The surface this antibody Fv covers on chorismate mutase is formed by helices and their neighboring loops, with a hydrophobic patch in the middle and charged residues around the rim. Every structure and binding outcome here is a computational estimate, and none has been measured.

Here is the target: MPDDIGVISMVTKAVRGAIKVEDNRAMLIQEASIRLMKELITRNSIAEMDVVSIIFSITKDLTRLNPATSLRSIGFHEIPLFCVQEAFIEGQHSRIIRVLLTFNADEEKTPQPVYLNGAEILRPDLTA

And here is the starting antibody: VH: QVQLLESGAVLARPGTSVKISCKASGFRFTSSTFHWVKQRPGQGLEWIGGNNMYNGITMYDPKFQGRVTITADTSTSTVFMELSSLRSEDTAVYYCARSGLFLEMYWGQGTLVTVSS VL: DIQMTQSPSSLSASVGDRVTITCKASQDVGRYFSWYQQKPEKAPKSLIYYTDFLADGVPSRFSGSGSGTDYTLTISSLQPEDFATYYCLQLNSPPLTFGGGTKVEIK

Backbone model:
């Protein structure tokens, strides 16, 4: 029985998230980044050892703090963290932090995206 | 799963030293900060010091500076605390703890050190 | 050093009561704040970390709140298994400092 249920295959998966930040303030960017990451990890039951990498993007109106710095201060020491600026497009939503979290999981795992604090309008339902 | 297993209870005489261990598993040892916490019988919790395994920095509460040494062995995923010049007020349970992602603290079972004169 | 004033030092309450425990820090500790439960002869157990994140497996009747210097642990409906001693901890700056503890007794 080559695919007996007794053997679990681990594969690399990714999950998306976004949060709207109330204002361009370092503390608010920090709190939003940390809350988004906490929800992603919790909702997807991700173990610390299974995290592969974290990529943030921020809209250009968020200038007071790098989300990756926020995570370094709370134990994300060795996990690869990267942050880019979201390309400016006229009419884009303001003050958005987005994240792509890459992790190892059972191949049957269905990633559960997280959209918080007004970012729910960014859900990929139509485009996914 | 995160596990911290401490070494067994110690009976020591005043003026000697004790070294207790904390074996860690279930997380990336080199990305952790470890802590040692003292609790005297019937008393509260008191931070002794900590060791950040990522940058190698060790810090101590001034009350313990000079008598305590916190070390680690990465190859065995083990953290140690040595307390010297023991006196009766050092009788306590000594906990190791680990702060992980989001600074959540995970605790060992504690090691009873009894200093009898 | 940041001093933590925890109050009350003890309280008695009935099953079903709402219980509130407070800690006041001598200076701003931001979000670097946690709560622990300790039963006799047991290691402390994480309840709340990062001010208001609920630790895994902790019932939702526990909640944390606060900012700056004033922090609160709330138990919305006390259960028999909740009598224990509760400690706050600031992790903003070394030395890390605990509150003096609150012993919760069931009437």
């Amino acid at each position: 029985m080559p695919d007996d249920i007794g053997v679990i295959s681990m594969v690399t998966k990714a999950v998306r998230g976004a949060i709207k930040v109330e204002d361009n303030r370092a503390m608010l960017i920090q709190e939003a980044s940390i809350r988004l990451m906490k929800e992603l990890i919790t909702r997807n039951s991700i173990a610390e050892m299974d995290v592969v990498s974290i990529i943030f993007s921020i809209t250009k109106d968020l200038t007071r703090l790098n989300p990756a710095t926020s995570l370094r201060s709370i134990g994300f020491h060795e996990i690869p963290l990267f942050c880019v600026q979201e390309a400016f497009i006229e009419g884009q939503h303001s003050r958005i932090i987005r994240v792509l979290l890459t992790f190892n999981a059972d191949e049957e795992k269905t990633p559960q995206p997280v959209y918080l604090n007004g970012a729910e309008i960014l859900r990929p339902d139509l485009t996914a | 799963q995160v596990q911290l297993l401490e070494s067994g209870a110690v009976l020591a005489r005043p003026g000697t030293s004790v070294k207790i261990s904390c074996k860690a598993s279930g997380f990336r040892f080199t990305s952790s900060t470890f802590h040692w916490v003292k609790q005297r019988p019937g008393q509260g919790l008191e931070w002794i010091g900590g060791n950040n395994m990522y940058n190698g920095i060790t810090m101590y509460d001034p009350k313990f500076q000079g008598r305590v040494t916190i070390t680690a062995d990465t190859s065995t995923s083990t953290v140690f605390m040595e307390l010297s010049s023991l006196r009766s007020e050092d009788t306590a349970v000594y906990y190791c703890a680990r702060s992980g992602l989001f600074l959540e603290m995970y605790w060992g079972q504690g090691t009873l050190v009894t200093v009898s004169s | 050093d940041i001093q933590m004033t925890q109050s009350p030092s003890s309280l008695s309450a009935s099953v079903g009561d709402r219980v509130t425990i407070t800690c006041k820090a001598s200076q701003d500790v931001g979000r670097y704040f946690s709560w622990y439960q300790q039963k006799p002869e047991k290691a402390p157990k994480s309840l709340i970390y990062y001010t208001d994140f609920l630790a895994d497996g902790v019932p939702s009747r526990f909640s944390g709140s606060g900012s700056g210097t004033d922090y609160t642990l709330t138990i919305s409906s006390l259960q028999p298994e909740d009598f224990a001693t509760y400690y706050c901890l600031q992790l903003n700056s070394p030395p890390l400092t605990f509150g003096g503890g609150t012993k919760v007794e069931i009437k």

Numbering runs sequentially along each chain. Antibody residues carry HC or LC, for heavy or light chain, and unlabeled residues are the target's. At the outset, HC Phe102 in CDR-H3 lies against Ile34, Met37, Lys38, Ile41, Ile74 and Phe76. The heavy chain also reaches Glu48 and Glu78, while the light chain covers the helix bearing Glu31 and Ile34.

When HC F27R, HC N52T and LC Y50L are introduced together, predicted binding is greatly weakened. The two HC positions only graze the target, whereas LC Tyr50 in CDR-L2 rests on Ile34 and Ile74. Losing that ring may matter, but the variant has no reliable pose to inspect.

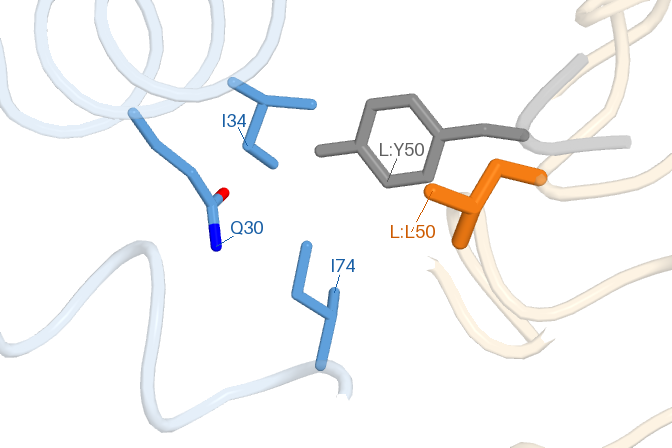
LC Y50L near Gln30, Ile34 and Ile74, with the old side chain gray, the new one orange and target residues blue. The close-ups each come from a single predicted structure, whose polar contacts are dashed; the text counts only contacts that most of the models share.

In the design with HC R28S, LC Y50R and LC F53W, predicted recognition is far poorer, again without a dependable pose. Serine probably cannot reach the backbone of Met49 and Val51, which HC Arg28 hydrogen-bonds, and both LC edits alter rings lying on Ile34. Any of these could be responsible.

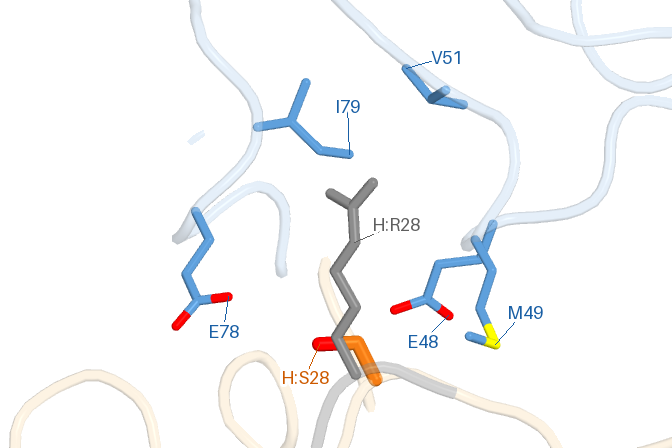
HC R28S, overlaid on the earlier pose, with Glu48, Met49, Val51 and Glu78.

What HC S31G with HC L101F does to predicted binding is improve it. HC Leu101 touches Glu48 and Phe76; phenylalanine keeps both, adds Val51, Gly75 and Ile79, and forms a backbone hydrogen bond with Glu48. Glycine, meanwhile, gives up packing on Glu78. Better filling of a hydrophobic recess is the likely explanation, though the edits are not separated. Both are carried forward.

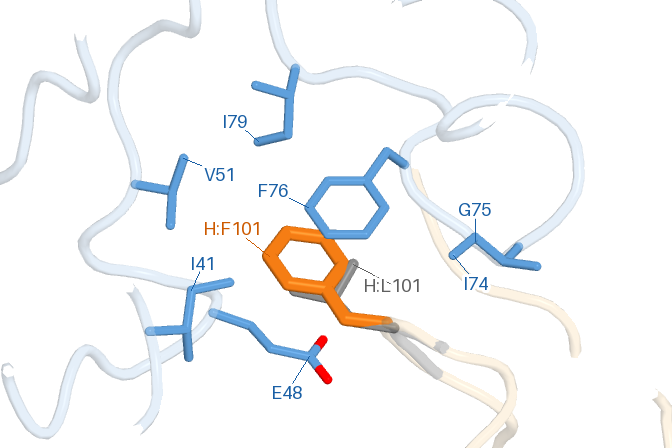
HC L101F among Glu48, Val51, Gly75, Phe76 and Ile79.

As far as predicted binding goes, HC G26S with HC F101V is detrimental. HC position 26 just brushes Met49 either way. Valine retreats to Glu48 and Phe76 and loses the hydrogen bond, suggesting that this recess prefers a large ring.

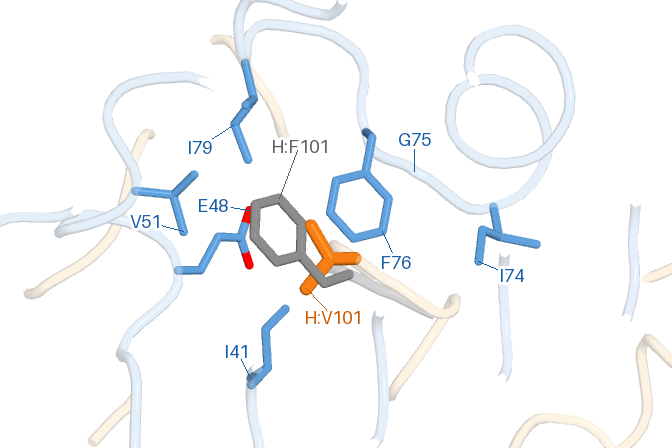
HC F101V among Glu48, Val51, Phe76 and Ile79.

Introduced into this binder, LC G30N improves predicted binding. Glycine in this CDR-L1 position has no lasting contact, while asparagine rests on Met27. Hydrogen bonds also appear from LC Tyr32 to Gln30 and between the backbones of HC Leu103 and Ile74, so the benefit may be partly indirect. We keep this edit.

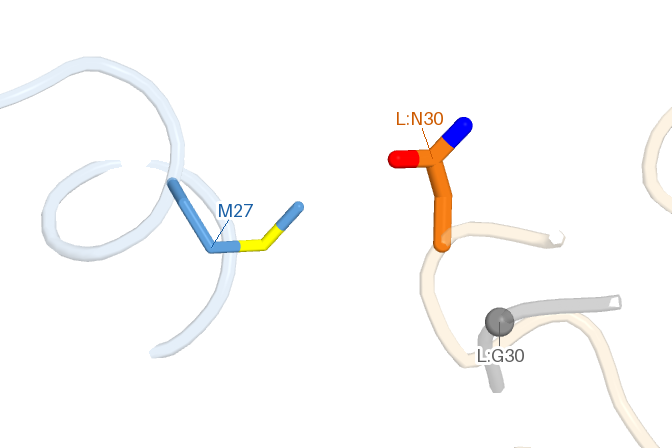
LC G30N beside Met27.

With HC R28V and HC F102V, predicted affinity decreases sharply, and no trustworthy pose emerges. Valine cannot supply the side-chain hydrogen bonds of HC Arg28, and is probably too small for the patch under HC Phe102.

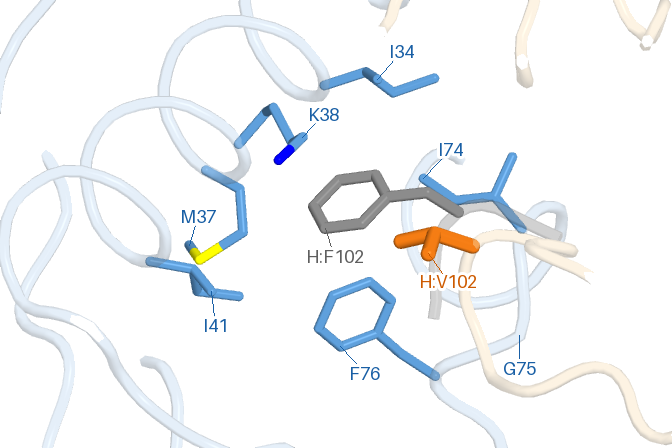
HC F102V, overlaid on the earlier pose, with Ile34, Met37, Lys38, Ile41, Ile74 and Phe76.

When HC F101Y, LC Y49Q and LC Y50S enter the best design so far, modelled binding is much weaker, and the pose is uncertain. Two rings disappear: framework LC Tyr49, which packs against and hydrogen-bonds Lys38, and LC Tyr50, which by now bonds to Glu31 as well as covering the isoleucines.

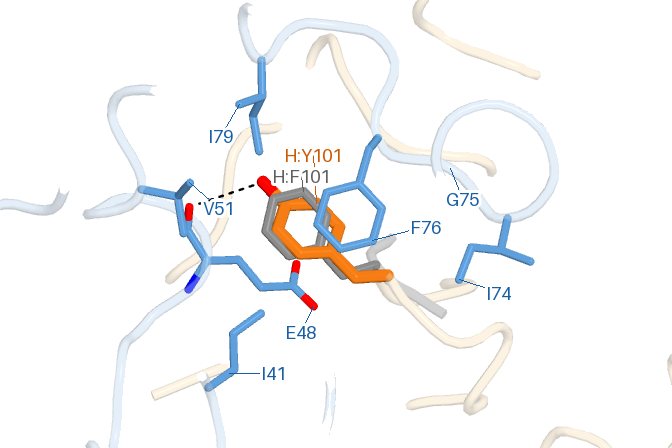
HC F101Y near Glu48, Val51, Phe76 and Ile79.

In the design with HC F101Y alone, predicted recognition is intact. Tyrosine keeps Glu48, Val51 and Phe76, trading Ile79 for Gly75. So either ring fits, which points to the LC edits in the previous collapse. We stay with phenylalanine.

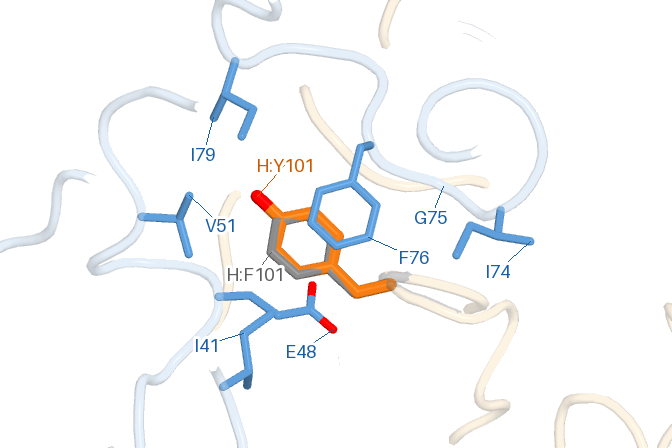
HC F101Y with Glu48, Val51, Gly75 and Phe76.

What HC R28T with HC G31R does to expected binding is essentially nothing. Threonine loses the bonds to the Met49 and Val51 backbone, but the new HC Arg31 bonds to the backbone of Glu48 and Val51 and forms a salt bridge with Glu78. One CDR-H1 arginine seems to stand in for the other. Neither edit is kept.

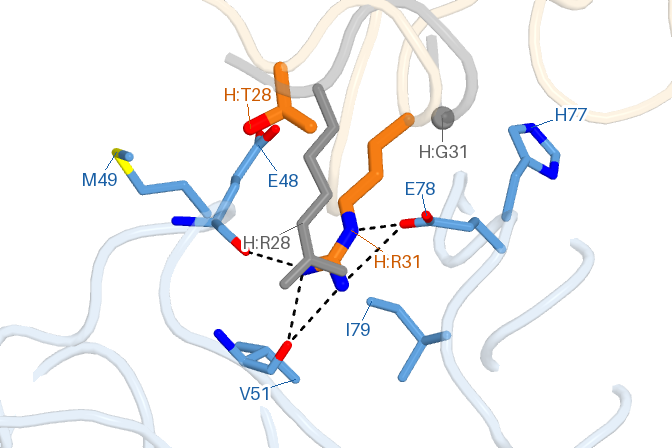
HC G31R and HC R28T near Glu48, Met49, Val51 and Glu78.

For predicted binding, HC Y54F with LC Y49F is neutral, and we leave both behind. HC Phe54 still lies on His77 and Glu78, and LC Phe49 on Lys38, now without a hydrogen bond. Both hydroxyls look dispensable.

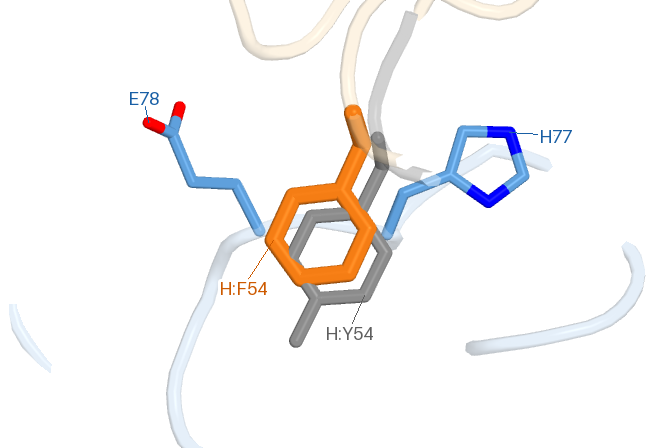
HC Y54F against His77 and Glu78.

Introduced alone, LC D52T has no real effect on predicted binding and is not adopted. The salt bridge from LC Asp52 to Arg35 disappears, as does the contact of LC Asn30 with Met27. Exposed charge pairs often contribute little, because water competes for them.

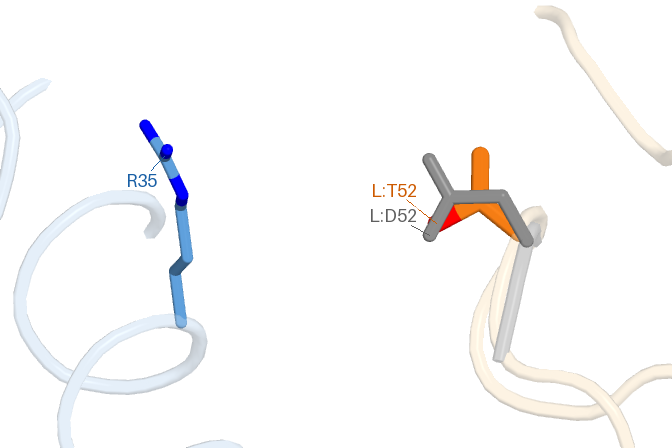
LC D52T near Arg35.

With HC T33Y and LC D52Q, predicted affinity is maintained, and the best design so far stands. The Arg35 bridge again proves expendable, and tyrosine only skims His77, just as threonine does.

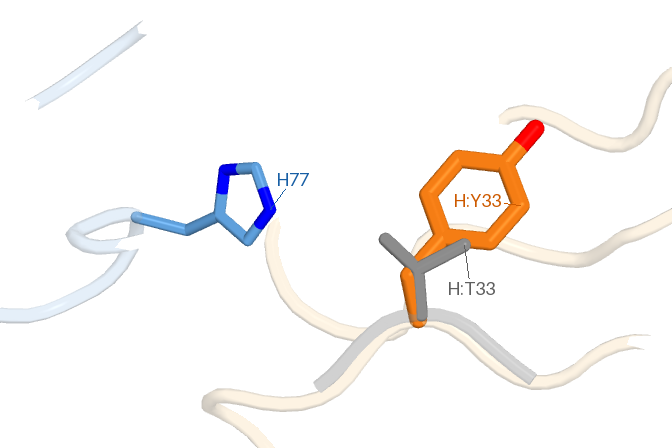
HC T33Y near His77.

When HC F102Y, LC R31S and LC Y50F are introduced, predicted binding is weakened. HC Tyr102 bonds to the backbone of Ile34 and Lys38 but loses Met37 and Ile41, perhaps because its hydroxyl suits that greasy floor poorly. The LC edits remove both a salt bridge and a hydrogen bond to Glu31, so the cost may be shared.

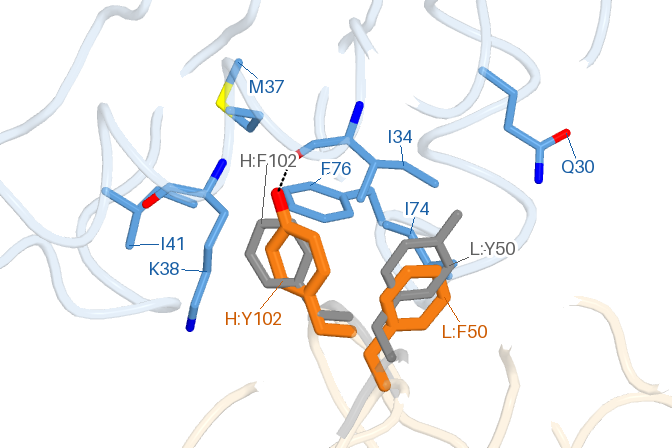
HC F102Y and LC Y50F with Ile34, Met37, Lys38, Ile41, Ile74 and Phe76.

In the design with HC R28Y and HC F102M, predicted recognition is far poorer, with no convincing pose. Methionine is hydrophobic but lacks the flat, rigid face of phenylalanine. The CDR-H1 arginine also goes unreplaced, so we cannot apportion the loss.

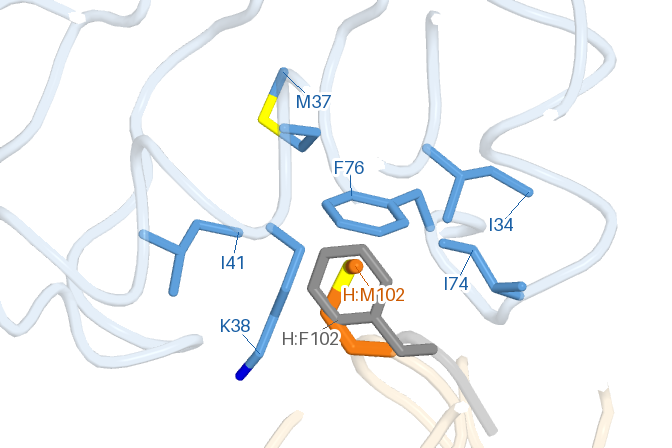
HC F102M among Ile34, Met37, Ile41, Ile74 and Phe76.

What HC G26T, HC G31R and LC Y50F do to predicted binding is reduce it. HC Arg31 makes the same contacts as before, this time with HC Arg28 still present, and HC Thr26 loses a glancing touch on Met49. LC Phe50 keeps the isoleucines but lets go of Glu31. That loss recurs from the other LC Y50F design, making it a plausible, unproven cause.

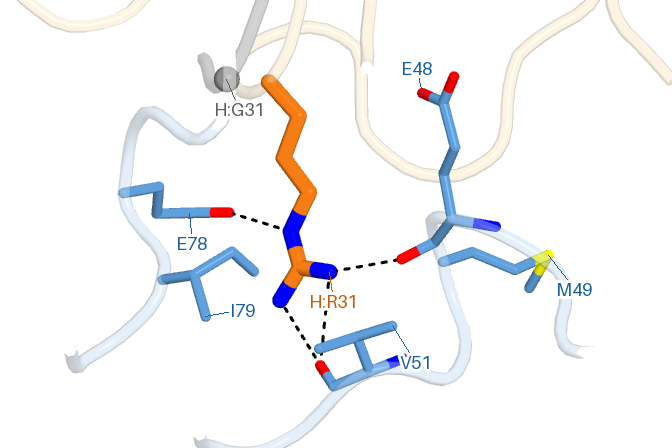
HC G31R with Glu48, Val51, Glu78 and Ile79.

As for predicted binding, the combination of HC N55D, HC T58I and LC Y32R is beneficial. Neither CDR-H2 position holds a contact, before or after. LC Arg32 preserves tyrosine's hydrogen bonds to Gln30 and Ser73 and its packing on Ile74. Nearby, LC Asn30 leaves Met27 and joins LC Tyr50 in bonding to Gln30, while HC Phe101 gains Ile41. A richer network around Gln30 may explain the gain, but no single edit can claim it. All three are retained.

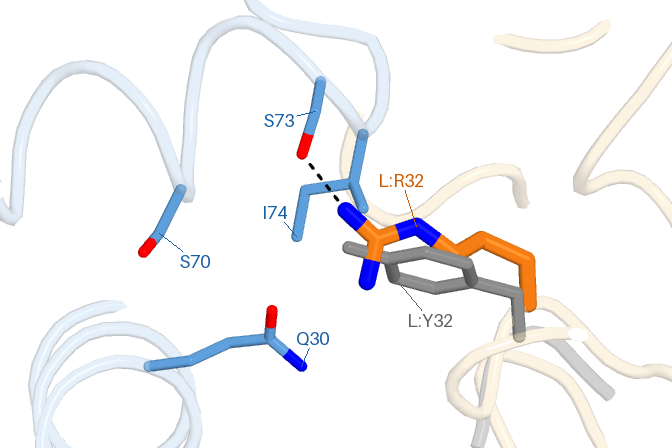
LC Y32R with Gln30, Ser73 and Ile74.

That design is the best overall, carrying HC S31G, N55D, T58I and L101F with LC G30N and Y32R. It is predicted to bind far better than the start, with a confidently modelled interface.

Here is its sequence: VH: QVQLLESGAVLARPGTSVKISCKASGFRFTGSTFHWVKQRPGQGLEWIGGNNMYDGIIMYDPKFQGRVTITADTSTSTVFMELSSLRSEDTAVYYCARSGFFLEMYWGQGTLVTVSS VL: DIQMTQSPSSLSASVGDRVTITCKASQDVNRRFSWYQQKPEKAPKSLIYYTDFLADGVPSRFSGSGSGTDYTLTISSLQPEDFATYYCLQLNSPPLTFGGGTKVEIK

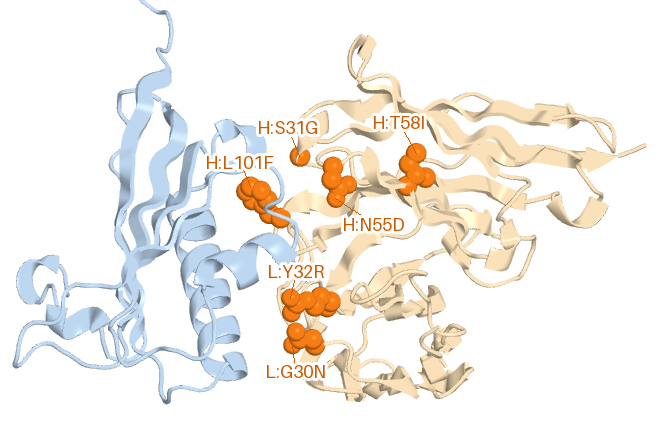
The final complex, with the target pale blue, the antibody pale orange and side chains that differ from the start as orange spheres.

So what does this target want? The predictions favor two aromatic rings in CDR-H3: phenylalanine at HC 102 on the patch around Ile34, Met37, Ile41 and Ile74, and phenylalanine or tyrosine at HC 101 against Val51 and Phe76. They favor a CDR-H1 arginine, at HC 28 or alternatively HC 31, reaching the backbone around Val51, with HC Arg98 paired to Glu48. On the light chain, they favor tyrosine at LC 50, arginine at LC 31 facing Glu31, and hydrogen-bonding side chains at LC 30 and 32 around Gln30.

Rings at HC 54 and LC 49 can do without their hydroxyls, and the Arg35 salt bridge appears optional. What the predictions discourage is shrinking the CDR-H3 rings, replacing LC Tyr50, or leaving CDR-H1 without an arginine, bearing in mind that each of those changes comes only in combination with other edits.